A glutamate on one of the target's helices was the meeting point for all three binding loops (CDRs) of the starting nanobody. The target was a PIN domain-containing protein from Candidatus Pacearchaeota.

Target sequence: MKKALLDSSFIITCVKQKIDFFEDLTMLGLRILIPQQVTAEIKKLSSRDENAKLTLKVLENEKESFERLNLEKYGKTTDKKIINFANENRDVLVATLDKDIKQKIENGKIVIRGKKKIEVV

Starting nanobody: QVQLVESGGGLVQAGGSLRLSCAASGSISRILATGWYRQAPGKERELVAAITRGGGINYADSVKGRFTISRDNAKNTVYLQMNSLKPEDTAVYYCNFMSSYESGGYYKVDDYWGKGTPVTVSS

Here is the predicted structure of the unmutated complex.
């Protein structure tokens, strides 16, 4: 069973665009992974960003629909943690809008298309 | 302990139909999705159809319009109606239940797989 690792940019953008990414990814047969470092980033942003605040509520409501993981040992920054984890787990798809992350991994990627559609590339 | 039992496979001529069933023996809580995968010799296992807890349905492009997934939640059973079968549909078909459970204060997501039911479509 393939897994999808989600970063902050992907989750917040899905919430902003009203994309039900939990439903959409689950319909693709993907197990959803959200690093606790990603959740921590969203929490920091929520004090000053309405979309981040809403995103925390969405994550709490859907806590049964994803697996949390701890990427602390994978590097210093959240981006580096994601890149290093992805490189050690080549079967994991990475859902991100971050161009730098996309360029530094060979994993399959999950993106948002212009009609509010999630696509695996 | 949960076991998934597939049935309904077999040999059929092109253009024919088969109906697959998969029943869970035991209790599965927090079912997020159920579905069917298939694997032809020398190929990777691929998703054929999935139905989510909320009733959302996804089909592989190669089977759209020919296959229909359905479920009976009271029986923990998922079905795949396969019509207009083609030789390219020949594979071992596996059912899957994706579920979540709580461990150590957090949720984990796991899969239950059947042992597979062979489907052979002759030309």
């Amino acid at each position: 069973m393939k897994k999808a690792l989600l970063d902050s940019s992907f989750i917040i953008t899905c919430v902003k665009q009203k994309i039900d990414f939990f439903e959409d990814l689950t319909m693709l047969g993907l197990r959803i992974l959200i690093p606790q470092q990603v959740t921590a980033e969203i929490k920091k942003l929520s004090s000053r960003d309405e979309n981040a605040k809403l995103t925390l509520k969405v994550l709490e409501n859907e806590k049964e629909s994803f697996e949390r993981l701890n990427l602390e040992k994978y590097g210093k920054t959240t981006d580096k943690k994601i890149i290093n984890f992805a490189n050690e787990n080549r079967d994991v798809l990475v859902a991100t809008l971050d161009k730098d992350i996309k360029q530094k991994i060979e994993n399959g990627k999950i993106v948002i298309r212009g009609k509010k559609k999630i696509e695996v590339v | 302990q949960v076991q998934l039992v597939e049935s309904g496979g077999g040999l059929v001529q092109a253009g024919g139909s088969l109906r697959l069933s998969c029943a869970a023996s035991g209790s599965i809580s927090r079912i997020l999705a159920t579905g069917w995968y298939r694997q032809a010799p020398g190929k990777e296992r691929e998703l054929v159809a999935a139905i989510t807890r909320g009733g959302g349905i996804n089909y592989a492009d190669s089977v759209k319009g020919r296959f229909t997934i359905s479920r009976d939640n009271a029986k923990n059973t998922v079905y795949l109606q396969m019509n207009s079968l083609k030789p390219e549909d020949t594979a071992v078909y596996y059912c899957n239940f994706m579920s979540s459970y709580e461990s150590g204060g957090y949720y984990k997501v796991d899969d239950y797989w059947g042992k597979g039911t062979p489907v052979t479509v002759s030309s």

That glutamate, Glu64, shared the site with a second helical stretch around Glu23 and Met27 and with strands bearing Arg31, Glu67 and Arg68. All structures and binding effects described here were computed, not measured. Each variant was made from the best design so far and compared with it. Replacements refer to the nanobody, numbered sequentially along its chain.

## Variant 1

In p.Ile57Leu/p.Tyr107Phe, the CDR2 isoleucine had grazed target Met27, and the CDR3 tyrosine had rested on target Lys63 and Glu64. The pair was predicted to be deleterious and was dropped. Both new residues preserved those contacts, leaving the loss unexplained.

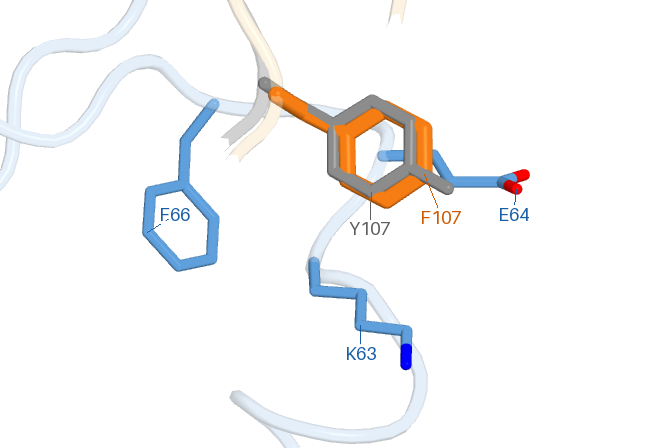
Position 107 in p.Tyr107Phe with target Lys63, Glu64 and Phe66 (old side chain gray, new orange, target blue). These views use one predicted model apiece and draw its polar contacts as dashes; a bond that most other predictions lack is treated as absent in the text.

## Variant 2

The replacements p.Arg30Phe/p.Ser103Val removed a CDR1 arginine that packed and formed a salt bridge with target Glu64, and a CDR3 serine without a steady partner. Predicted binding was stronger, and both were carried forward. Phe30 still lay against Glu64, while Val103 made no lasting contact. Covering the glutamate's aliphatic stem may matter more than pairing its charge here, although neither replacement was tested alone.

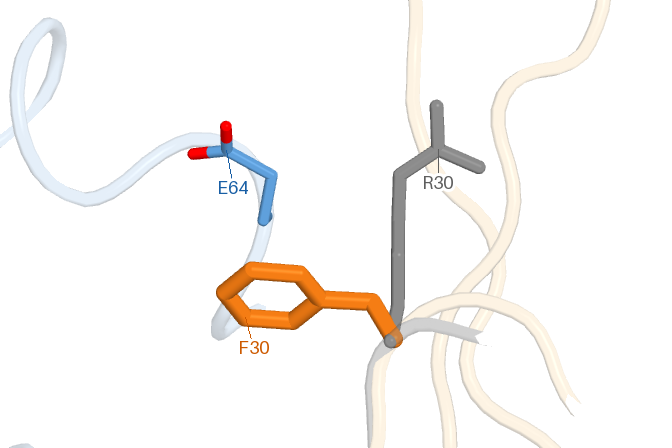
Replacement p.Arg30Phe beside target Glu64.

## Variant 3

In p.Ile57Leu/p.Ser100Thr, the isoleucine near target Met27 changed along with a CDR3 serine hydrogen-bonded to the backbone of target Glu64. Predicted binding was much weaker, and the pair was discarded. Leu57 still grazed Met27; Thr100 kept the bond and added packing on Glu64, and binder Lys108 gained packing on target Glu67. Threonine's methyl group may have crowded the loop, but Leu57 could also have been responsible.

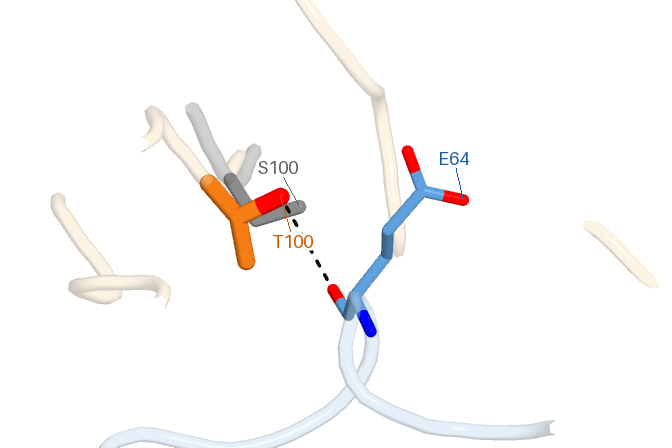
Replacement p.Ser100Thr beside target Glu64.

## Variant 4

The replacement p.Lys108Arg altered a CDR3 lysine that formed a salt bridge with target Glu67. It was predicted to be neutral and was not kept. The arginine only brushed Glu67, suggesting that the bridge contributed little.

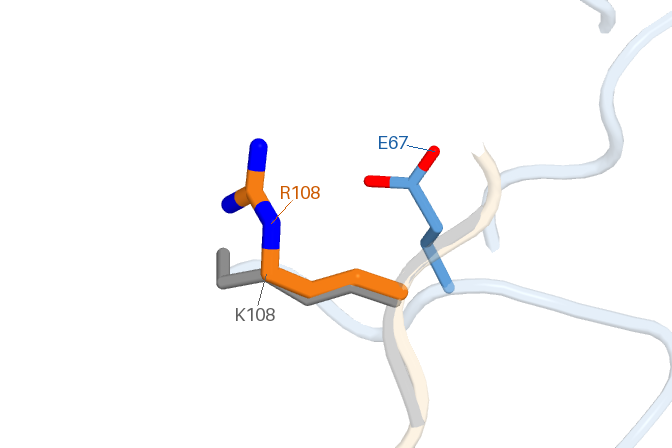
Replacement p.Lys108Arg with target Glu67.

## Variant 5

Before p.Thr52Tyr, the CDR2 threonine hydrogen-bonded to target Glu23 and nestled against Glu23, Thr26 and Met27. The change was predicted to be strongly deleterious and was rejected. No reliable binding arrangement emerged, probably because a large ring could not fit where threonine sat against the helix.

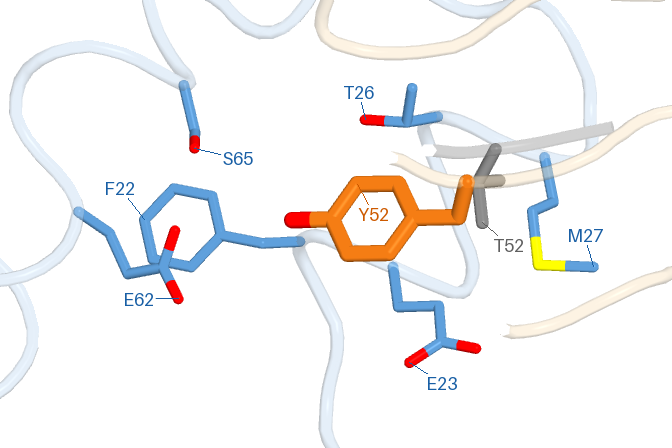
Replacement p.Thr52Tyr among target Phe22, Glu23, Thr26, Met27, Glu62 and Ser65.

## Variant 6

The pair p.Thr52Ser/p.Asp111Asn changed the same threonine and a CDR3 aspartate that touched target Met1 and formed a salt bridge with target Arg31. Predicted binding was far weaker, so neither was retained. The nanobody's placement became uncertain. Serine lacks threonine's methyl group and asparagine lacks aspartate's charge; either loss, or both, might account for this.

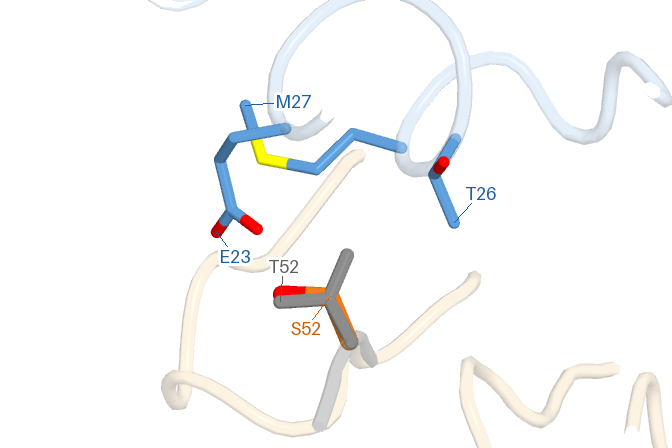
Replacement p.Thr52Ser, overlaid on the earlier design's pose, with target Glu23, Thr26 and Met27.

## Variant 7

Made alone, p.Tyr107Phe removed the hydroxyl from the ring lying on target Lys63 and Glu64. The predicted effect was neutral, and tyrosine stayed. Phenylalanine covered the same residues, so the hydroxyl appeared dispensable. This pointed toward Leu57 as the liability in variant 1, although the background differed.

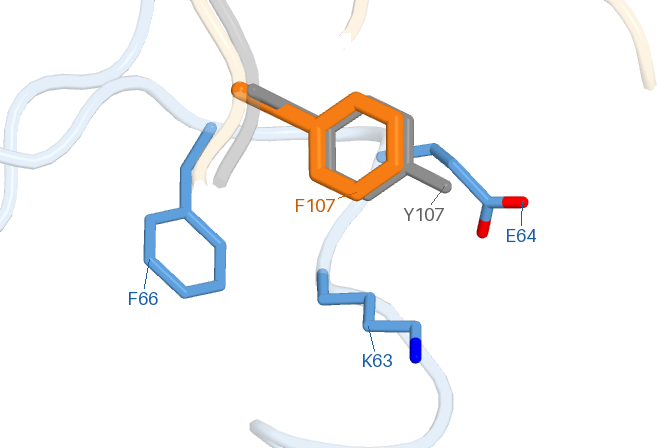
Replacement p.Tyr107Phe with target Lys63, Glu64 and Phe66.

## Variant 8

With p.Ser100Arg, a long cationic side chain replaced the serine bonded to the backbone of target Glu64. Predicted binding weakened greatly, and serine was retained. The complex could not be modelled with confidence. Despite the acidic neighbour, this position probably needed a small group able to approach the main chain.

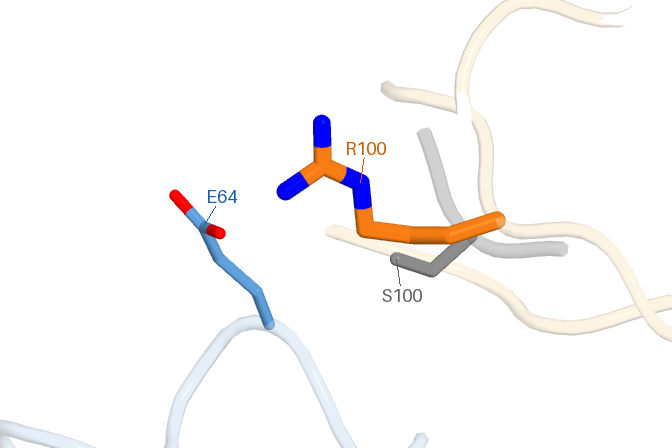
Replacement p.Ser100Arg near target Glu64.

## Variant 9

The replacement p.Leu32Met changed a CDR1 leucine resting on target Ser65. It was predicted to be deleterious and was set aside. Methionine still reached Ser65, but binder Met98 lost its packing on target Met1. Leucine's compact, branched shape may have fitted better than a flexible chain.

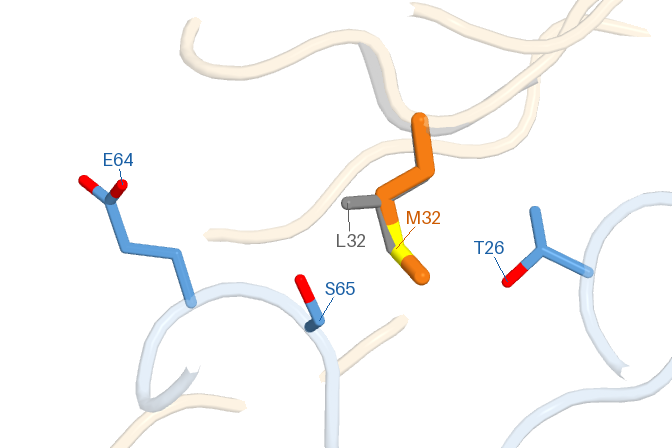
Replacement p.Leu32Met with target Thr26, Glu64 and Ser65.

## Variant 10

In p.Asp110Tyr, the original CDR3 aspartate had no steady contact with the target. Predicted binding was stronger, and this became the best design so far. Tyrosine found no partner either, and binder Met98 lost its packing on target Met1, so the contacts did not explain the gain.

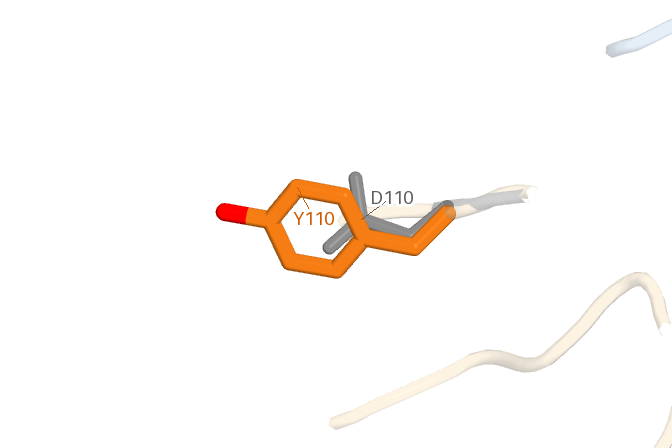
Replacement p.Asp110Tyr, with no target residue near enough to draw.

## Variant 11

The replacement p.Gly54Lys added a side chain to a CDR2 position that had made no lasting target contact. It was predicted to be beneficial and was carried forward. Lysine formed salt bridges with target Asp20 and Glu62 and lay along Glu23, while binder Met98 slipped off target Gly29. A flexible chain with a positive tip probably suited this previously unused acidic patch.

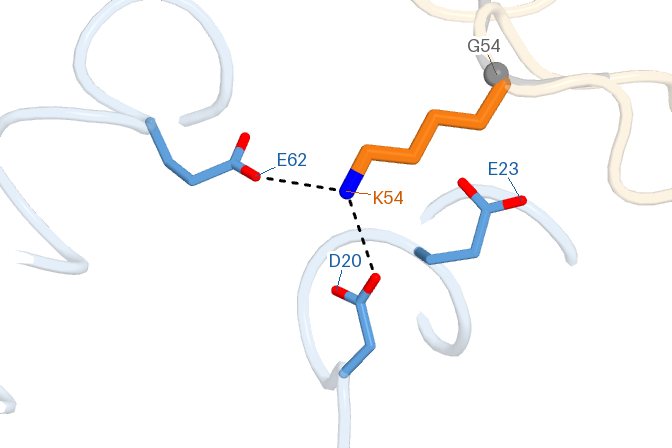
Replacement p.Gly54Lys with target Asp20, Glu23 and Glu62.

## Variant 12

With p.Tyr107Leu, an aliphatic side chain replaced the ring on target Lys63 and Glu64. Predicted binding was much weaker, and the variant was dropped. Leucine touched only Glu64, and binder Tyr106 lost its packing on target Arg68. Since phenylalanine had been tolerated, a broad, flat ring seemed necessary to span both residues and perhaps steady the loop.

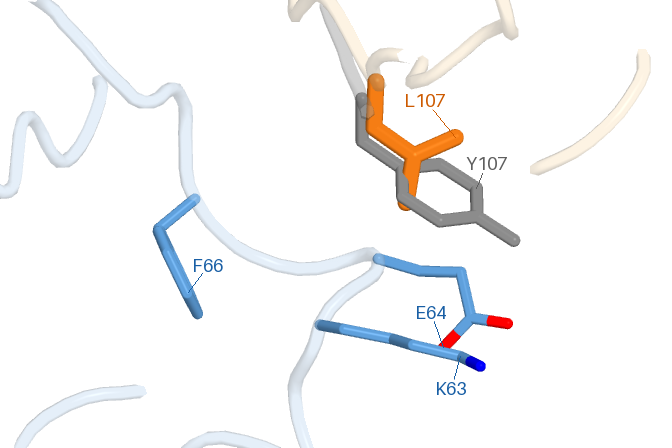
Replacement p.Tyr107Leu with target Lys63, Glu64 and Phe66.

## Variant 13

Before p.Lys108Tyr/p.Val109Lys, the lysine only skimmed target Glu67, while the CDR3 valine packed on target Arg31 and Glu67 and hydrogen-bonded to Arg31 through its own backbone. The pair was predicted to be deleterious and was not adopted. Tyr108 had no steady partner; Lys109 touched Arg31, Ser65 and Glu67 but lost the backbone bond. Binder Met98 shifted from Arg31 to target Met1 and Gly29, and binder Tyr106 gained a hydrogen bond to target Arg68. The lost bond or a positive charge beside Arg31 may have been costly, though the replacements were not separated.

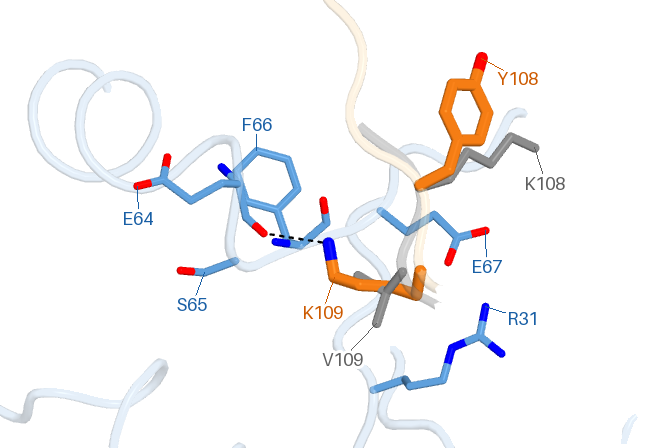
Replacements p.Lys108Tyr/p.Val109Lys with target Arg31, Glu64, Ser65, Phe66 and Glu67.

## Variant 14

The replacement p.Asp111Glu lengthened the acid that touched target Met1 and paired with target Arg31. Predicted binding was essentially unchanged, and aspartate remained. Glutamate kept both contacts and added packing on Arg31. Binder Met98 moved from Arg31 to Met1, and binder Val109 gained a backbone bond to target Glu67. Charge apparently mattered more than length.

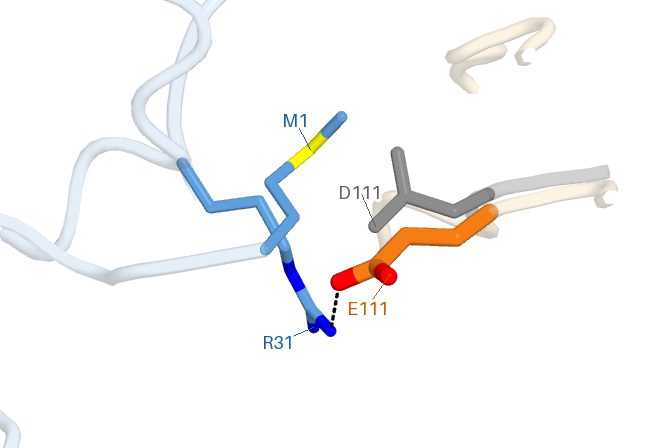
Replacement p.Asp111Glu with target Met1 and Arg31.

## Variant 15

In p.Leu32Phe, a ring replaced the leucine on target Ser65. Predicted binding was weaker, so leucine stayed. Phenylalanine reached target Thr26 as well as Ser65, and binder Val109 gained packing on target Phe66. As with methionine, the shape probably fitted less well, despite the wider contact.

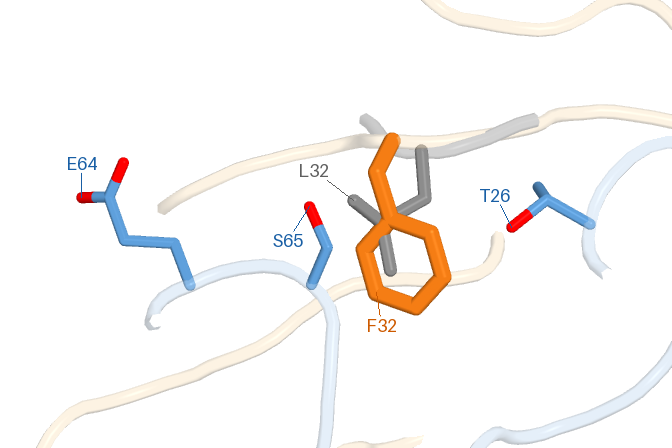
Replacement p.Leu32Phe with target Thr26, Glu64 and Ser65.

## Variant 16

The reversion p.Tyr110Asp removed a tyrosine with no steady target partner. It was predicted to be neutral, and tyrosine was kept. Aspartate grazed target Arg31; binder Met98 regained target Gly29, while binder Val109 traded packing on target Glu67 for packing on Phe66 and a backbone bond to Glu67. The earlier gain from tyrosine therefore looked uncertain or dependent on background.

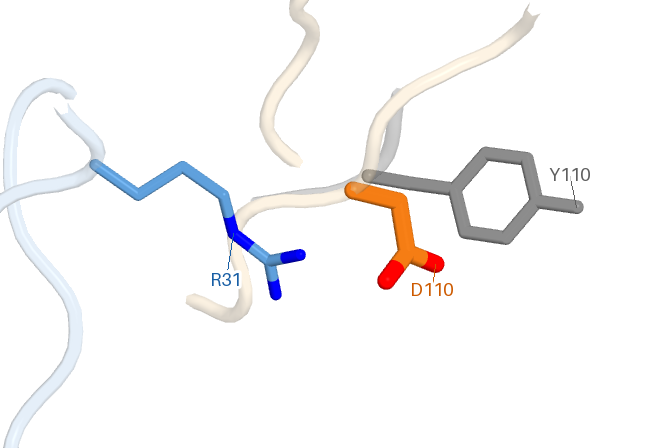
Replacement p.Tyr110Asp near target Arg31.

## Variant 17

The pair p.Thr52Lys/p.Tyr107Arg replaced the threonine on target Glu23, Thr26 and Met27 and the ring on target Lys63 and Glu64. It was predicted to be severely deleterious and was discarded. No dependable complex was obtained. Nearby acids apparently could not compensate for lost fit, though either replacement might have been responsible.

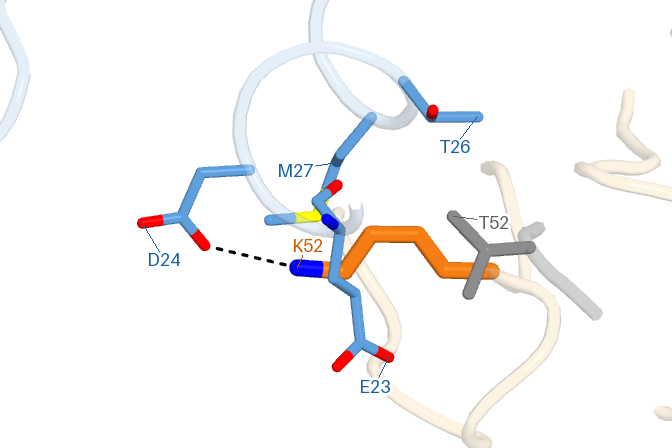
Replacement p.Thr52Lys with target Glu23, Asp24, Thr26 and Met27.

## What the predictions favored

The best design overall was variant 11, carrying p.Arg30Phe/p.Gly54Lys/p.Ser103Val/p.Asp110Tyr. Its interface was modelled with confidence, and its predicted binding was much stronger than that of the starting nanobody.

Final nanobody: QVQLVESGGGLVQAGGSLRLSCAASGSISFILATGWYRQAPGKERELVAAITRKGGINYADSVKGRFTISRDNAKNTVYLQMNSLKPEDTAVYYCNFMSSYEVGGYYKVYDYWGKGTPVTVSS

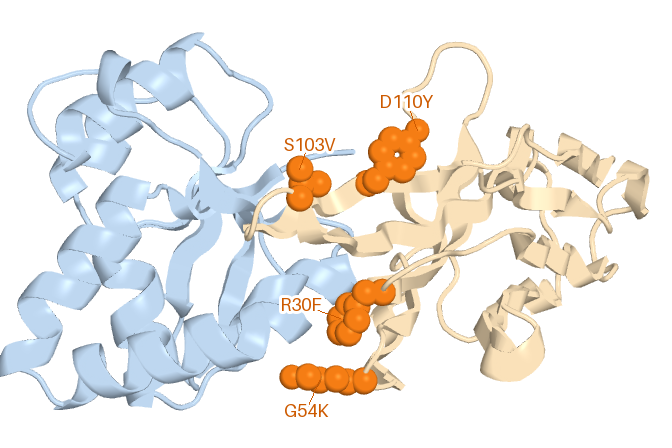
The final complex, with the target pale blue, the binder pale orange and side chains differing from the start as orange spheres.

Around target Lys63, Glu64 and Ser65, the predictions favored an aromatic ring at binder position 107, a small serine at 100 for the backbone bond, leucine at 32 and, less certainly, phenylalanine at 30. On the Glu23 helix they favored threonine at 52, with lysine at 54 reaching target Asp20 and Glu62. Target Arg31 was served by the backbone of binder Val109 and an acid of either length at 111. Binder Gly56 and Asn58 on the Glu23 helix, and framework Tyr37, Leu47 and Trp113 on target Met1 and Leu28, also supported the interface but were never varied.

The predictions disfavored bulky or long residues at 52 and 100, loss of the ring at 107, methionine or phenylalanine at 32, and probably leucine at 57. Positive charge helped where it appeared to have room to reach an acidic patch, but not in place of a closely fitted side chain.